# Tuning a nanobody against a DUF7674 protein

The target, a DUF7674 domain-containing protein from the Acinetobacter calcoaceticus/baumannii complex: MTNTEEFFERVLREIPELRNFYQDELNYWAPEKPPLTLFMSNFARELLTLNIDNELLIKILNLIELAISSSNDNLSNAVATGFLETLYFNFPKESKESFHSILGEKARDHIDRLASFYG

The starting nanobody: QVQLVESGGGLAQAGGSLRLSCAASGRRRLIYIMAWFRQPPGKEREFVAAGDWLVDKTYYADSVKGRFTISRDNAKNTVYLQMNSLKPEDTAVYYCAAEGLPGSVDPDDYDYWGQGTQVTVSS

Predicted starting complex, target first:
């Protein structure tokens, strides 16, 4: 995985229902690009409004692992701090421990290193 | 905010089967934690079964294990309880619960409850 546009497109391929939200964000900010971390965060918030079963969530977590493992710091930082953190801290409270247990290795390491968590 | 409606209760003979349904509304997203409890006549509400569909894990009270199966419709926030090999001891009001601790047997750990459906098993 080479850049943030690839991350968005791969998530959109798995969850086509996010396509309208994605395009609306681009249109709102045009001709400029949305601030990247904000865009990643809002993308995660929108994802959490949808019907995401176990199988689909695992596919998204695999994409997060690929992005965080990238040598592209812009990609890895935006996904870790924008998308992953938003997804984790806004995940349904009753399911947060189960969600933590299925995180990929790099995603879990990132979450575990946050100060004074887990709440 | 979340409303739960049970259905499928009624009268069955010992050895028979019933299938309960619980439809959840008020959330657009999938609800991962759903459970069944029951209240036999003159007794406290007791745990029957639960599912944590985030991790595809199910839990059963010993008294129903092997006879009852909890499942979910992946397209909807609807959970089922398939009750086979029914016994008179299974006679109770059955309650659906949602959004609690995974696999908890404690009714106080669940935030949302249905109104219940009567199951009566005759000899």

The site comprised two stretches of target helix and loop, Leu48 to Leu57 and Phe91 to Ile102, with hydrophobic Phe91, Phe99 and Ile102 near polar Ser98 and acidic Glu94. The nanobody initially touched it with all three binding loops, CDR1 to CDR3. Numbering is sequential along each chain, without an antibody scheme.

All structures and binding outcomes were computed rather than measured.

## Step 1

Replacing isoleucine 33 with valine in CDR1 and leucine 101 with serine in CDR3 left expected binding about the same. Ile33 had grazed target Glu94 and Ser95, valine grazed only Ser95, and position 101 made no lasting contact either way. The starting design remained the running best.

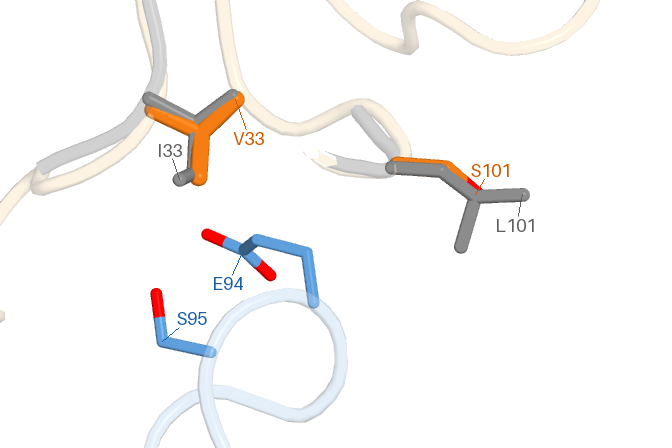
Isoleucine 33 to valine and leucine 101 to serine near Glu94 and Ser95, with old side chains gray, new ones orange and target residues blue. In every panel, a dashed line is a polar contact in that particular model; the description keeps to bonds found in a majority of the models.

## Step 2

With tyrosine 32 to phenylalanine and isoleucine 33 to valine, the nanobody was expected to be a weaker binder. Tyr32 had rested against target Phe91 and hydrogen-bonded to the target backbone at Ile52. Losing its hydroxyl may have mattered in this setting, but the variant could not be placed reliably.

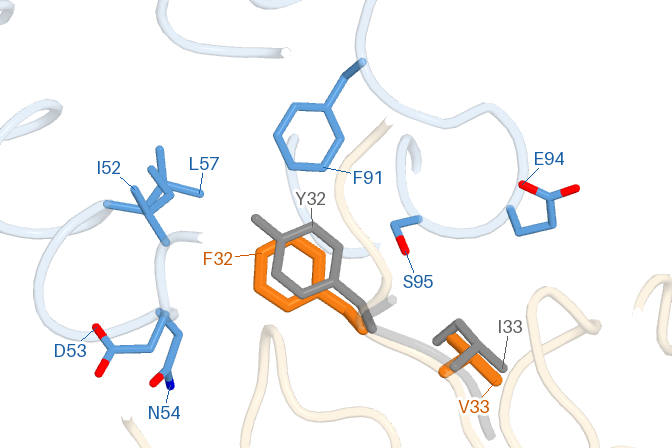
Tyrosine 32 to phenylalanine and isoleucine 33 to valine near target Ile52, Phe91 and Glu94.

## Step 3

In CDR2, leucine 54 to histidine and valine 55 to phenylalanine were expected to give a much weaker binder. Leu54 had nestled among target Phe91, Ser95, Ser98, Phe99 and Ile102, while Val55 touched Ser98. No dependable complex emerged. Polar histidine probably suited this greasy patch poorly, though phenylalanine's bulk could also have interfered.

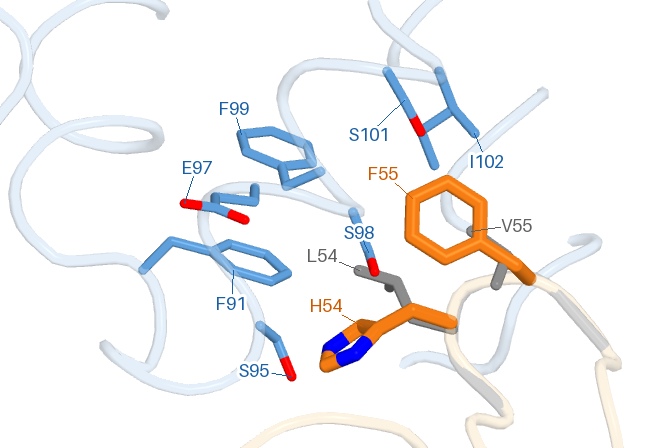
Leucine 54 to histidine and valine 55 to phenylalanine, overlaid on the earlier pose near target Phe91, Ser98 and Phe99.

## Step 4

A far weaker binder was expected from arginine 29 to serine with aspartate 52 to arginine. Arg29 had leaned on target Pro92, and Asp52 had hydrogen-bonded to target Ser98. A long, positive arginine seemed a poor substitute for that short acceptor, but the new geometry was uncertain.

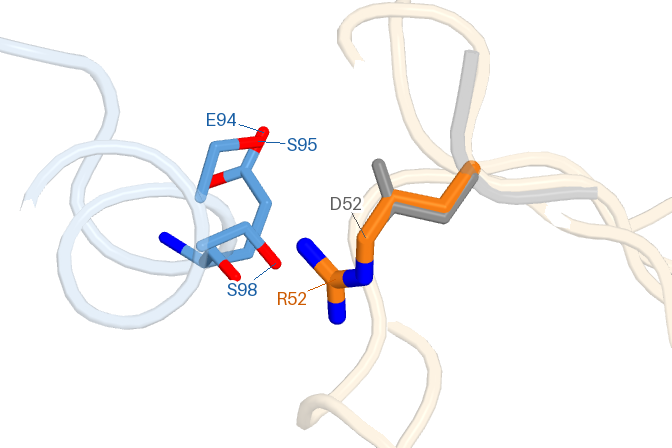
Aspartate 52 to arginine, overlaid on the earlier pose near target Glu94 and Ser98.

## Step 5

Tyrosine 32 to phenylalanine with glutamate 99 to glycine was expected to make a stronger binder, which became the running best. Glu99 in CDR3 had pressed its negative charge against target Glu94. Glycine only brushed that residue, plausibly relieving repulsion.

Phe32 gave up the hydrogen bond to target Ile52 and lay against target Asp53, Asn54 and Phe91. Binder Leu30 traded its backbone hydrogen bond with target Asn51 for packing against Phe91 and Pro92, binder Arg29 left Pro92, and binder Trp53 gained a backbone hydrogen bond to Asn54. Neither replacement was tested alone.

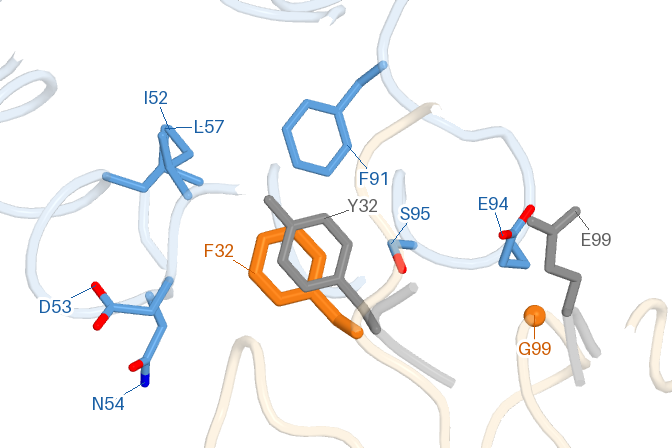
Tyrosine 32 to phenylalanine and glutamate 99 to glycine near target Asp53, Phe91 and Glu94.

## Step 6

Leucine 101 to serine, by itself, was expected to yield a stronger binder and was carried forward. Neither side chain touched the target consistently, so the contacts did not explain the gain. In step 1, paired with Val33 in the starting design, it had brought no benefit.

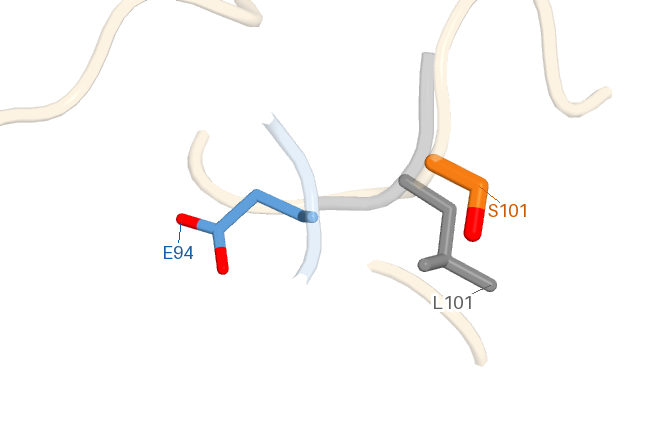
Leucine 101 to serine, shown with target Glu94.

## Step 7

After leucine 30 to phenylalanine and proline 107 to serine, the design was expected to be a much weaker binder. The larger ring reached target Leu47 and Leu48 but left Asn51, and the running best's salt bridge from binder Arg29 to target Glu94 disappeared. The added bulk may have shifted CDR1. Position 107 had no stable contact, though losing proline could have loosened CDR3.

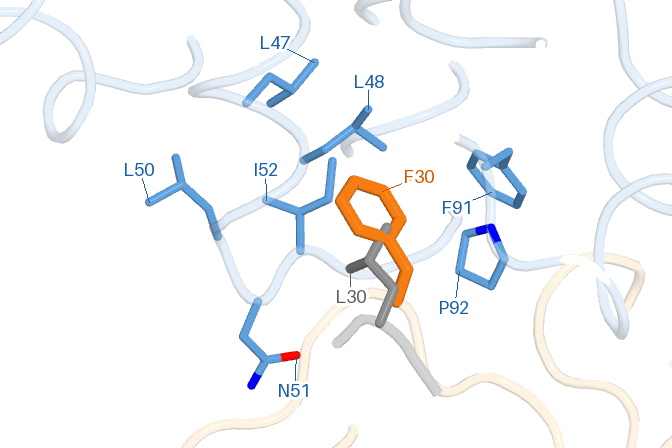
Leucine 30 to phenylalanine near target Leu47, Leu48, Asn51 and Phe91.

## Step 8

Glycine 99 to aspartate and glycine 103 to serine were expected to produce a far weaker binder. Asp99 put a negative charge back against target Glu94, supporting the repulsion inferred in step 5. Binder Arg72 also lost a hydrogen bond to target Asn54, while binder Leu30 reached target Leu48. Ser103 made no persistent contact, but may have contributed indirectly.

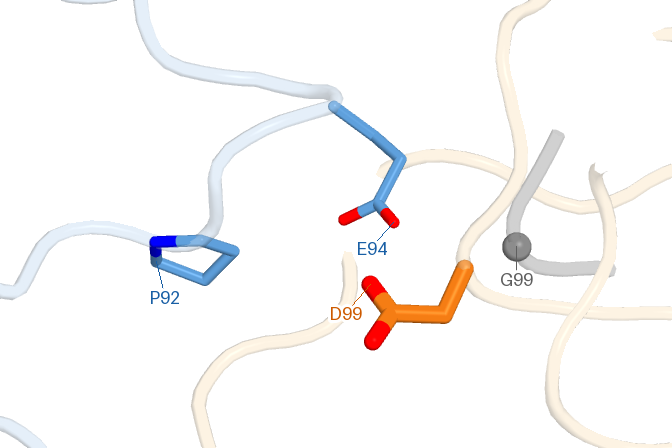
Glycine 99 to aspartate near target Pro92 and Glu94.

## Step 9

The variant with isoleucine 33 to methionine and proline 102 to leucine was expected to be a much weaker binder. Methionine packed against target Glu94, while Leu102 lost proline's light touch there. In the binder framework, Asn77 met target Asn51 and Arg72 lost its bond to target Asn54. Added flexibility perhaps outweighed the new packing.

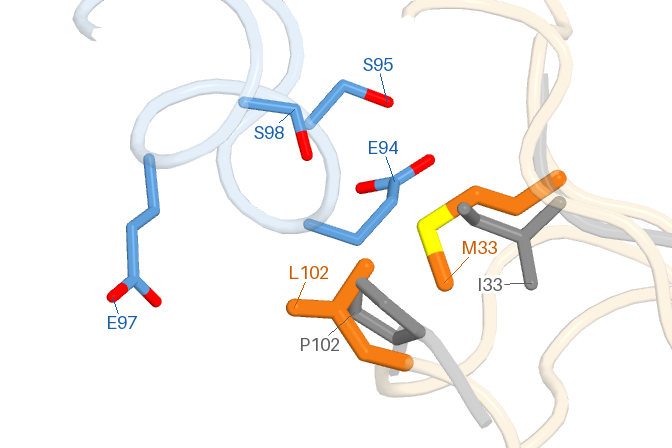
Isoleucine 33 to methionine and proline 102 to leucine near target Glu94 and Ser95.

## Step 10

For aspartate 52 to histidine with leucine 54 to glycine, the expectation was a far weaker binder. Histidine replaced the carboxylate that had bonded to target Ser98, and glycine offered no side chain to cover target Phe91, Phe99 and Ile102. Either loss might explain why no convincing binding arrangement was found.

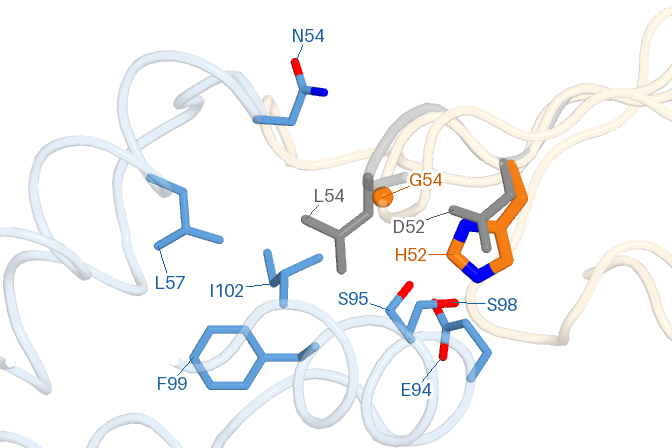
Aspartate 52 to histidine and leucine 54 to glycine, overlaid on the earlier pose near target Ser98, Phe99 and Ile102.

## Step 11

Arginine 29 to asparagine and isoleucine 33 to phenylalanine were expected to leave a much weaker binder. Neutral asparagine could not keep the salt bridge to target Glu94, and a ring at position 33 may have crowded Glu94 and Ser95. The modelled complex was too uncertain to confirm either cause.

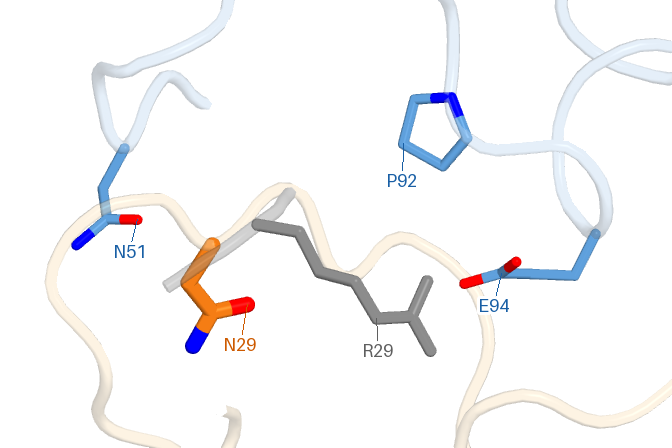
Arginine 29 to asparagine near target Asn51, Pro92 and Glu94.

## Step 12

Combining phenylalanine 32 to tryptophan with leucine 54 to threonine was expected to make a far weaker binder. Without a trustworthy structure, two explanations remained plausible. Tryptophan may have been too large beside target Asp53 and Phe91, or threonine too small and polar for the hydrophobic patch.

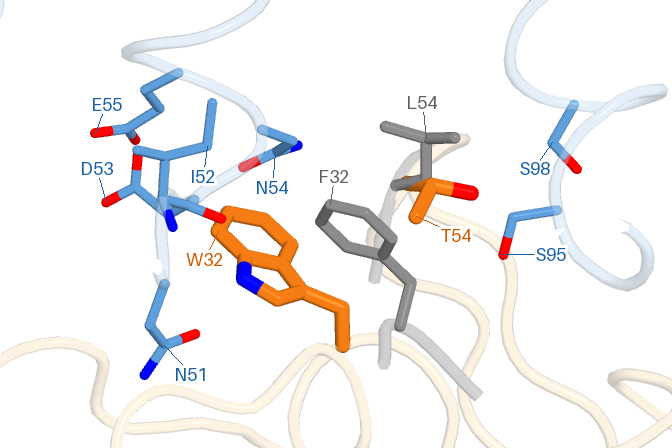
Phenylalanine 32 to tryptophan and leucine 54 to threonine, overlaid on the earlier pose near target Asp53, Asn54 and Ser98.

## Step 13

With isoleucine 31 to asparagine and isoleucine 33 to valine, the design was expected to be a stronger binder and became the running best. Position 31 made no regular contact before or after, while Val33 settled against target Glu94, which isoleucine had only grazed.

Binder Arg28 took over the Glu94 salt bridge as binder Arg29 gained contacts with target Thr49 and Asn51. Binder Leu30 left target Phe91, and binder Arg72 lost its bond to target Asn54. Since Val33 had brought no gain in steps 1 and 2, the benefit probably depended on Asn31 or on the replacements already kept.

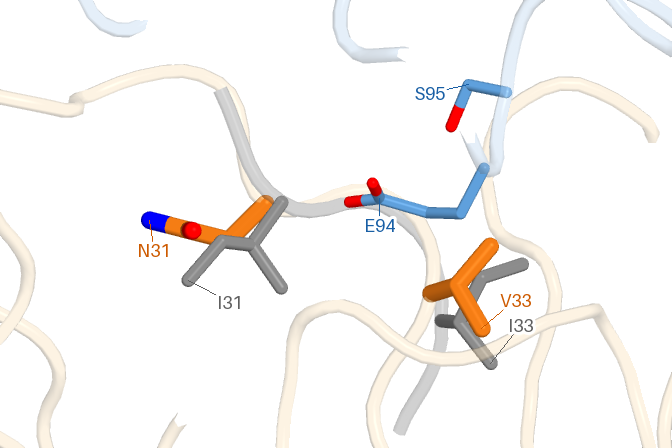
Isoleucine 31 to asparagine and isoleucine 33 to valine, shown with target Glu94 and Ser95.

## Step 14

Arginine 29 to leucine with aspartate 52 to histidine was expected to give a much weaker binder. Arg29 had lain along target Thr49, Leu50 and Asn51, and Asp52 had bonded to target Ser98. Like the earlier variants lacking Asp52, this one had no reliable placement, suggesting that the bond mattered, although Asp52 was never replaced alone.

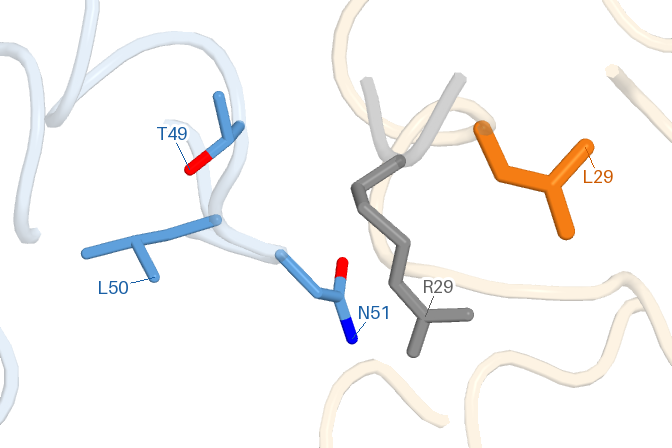
Arginine 29 to leucine, overlaid on the earlier pose near target Thr49, Leu50 and Asn51.

## Step 15

Serine 101 to lysine left expected binding essentially unchanged and was not kept. Both side chains only skimmed target Glu94. Despite its complementary charge, lysine formed no salt bridge.

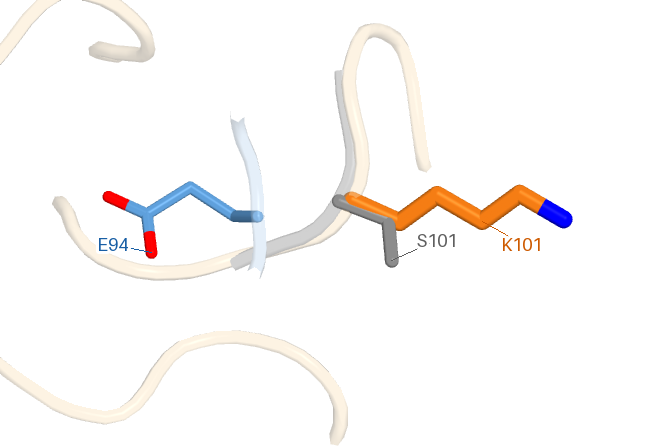
Serine 101 to lysine near target Glu94.

## Step 16

From phenylalanine 32 to tryptophan with proline 102 to isoleucine, a far weaker binder was expected. Phe32 had fitted against target Asp53, Asn54 and Phe91, and Pro102 had brushed target Glu94. The variant's position was unresolved, but an oversized ring or a loosened CDR3 would agree with steps 12 and 9, respectively.

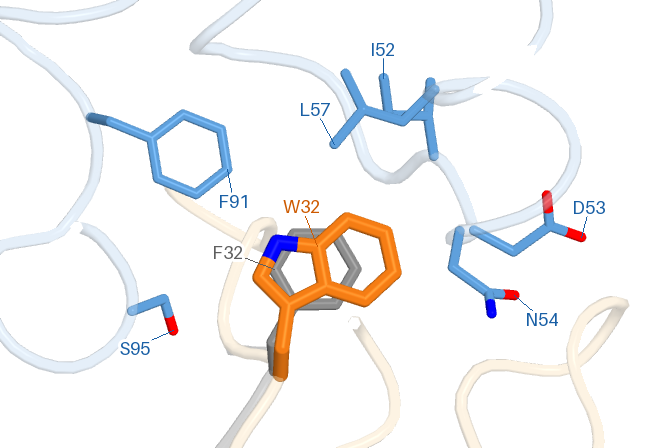
Phenylalanine 32 to tryptophan near target Asp53, Asn54 and Phe91.

## What the target wanted

The overall best design came from step 13: QVQLVESGGGLAQAGGSLRLSCAASGRRRLNFVMAWFRQPPGKEREFVAAGDWLVDKTYYADSVKGRFTISRDNAKNTVYLQMNSLKPEDTAVYYCAAGGSPGSVDPDDYDYWGQGTQVTVSS

It carried Asn31, Phe32, Val33, Gly99 and Ser101. Its interface was confidently predicted, and it was expected to be a much stronger binder than the start.

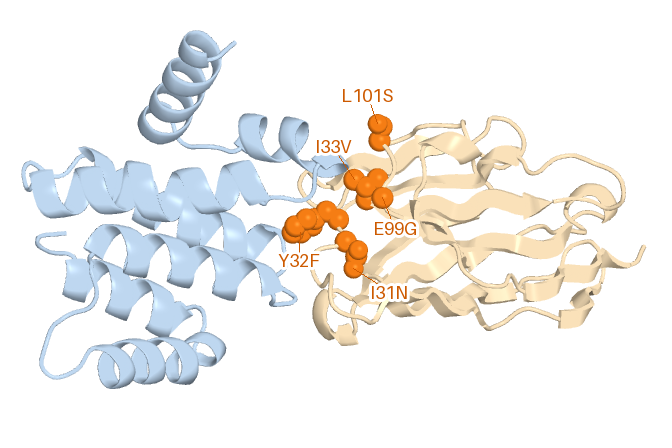
The final complex, with the target pale blue, the binder pale orange and side chains differing from the start as orange spheres.

The predictions favored an interface carried by CDR1 and CDR2. In CDR2, that meant aliphatic Leu54 on target Phe91, Phe99 and Ile102, with the short acceptor Asp52 and compact Val55 at target Ser98. Binder Asp56 and the backbone at Trp53 and Leu54 hydrogen-bonded to target Asn54.

In CDR1, they favored a single aromatic ring at position 32 against target Phe91, leucine at 30 on target Pro92, and a small branched residue at 33. Binder Arg28 supplied a positive partner for target Glu94, while binder Arg29 and framework Asn74 and Asn77 met the target around Asn51. CDR3 fared best with glycine at 99, a polar residue at 101 and its prolines intact.

The predictions disfavored acidic side chains at binder position 99, greater bulk at 30, 32 or 33, and loss of Arg29, Asp52 or Leu54. These warnings all came from paired replacements, so each position's share remained an inference.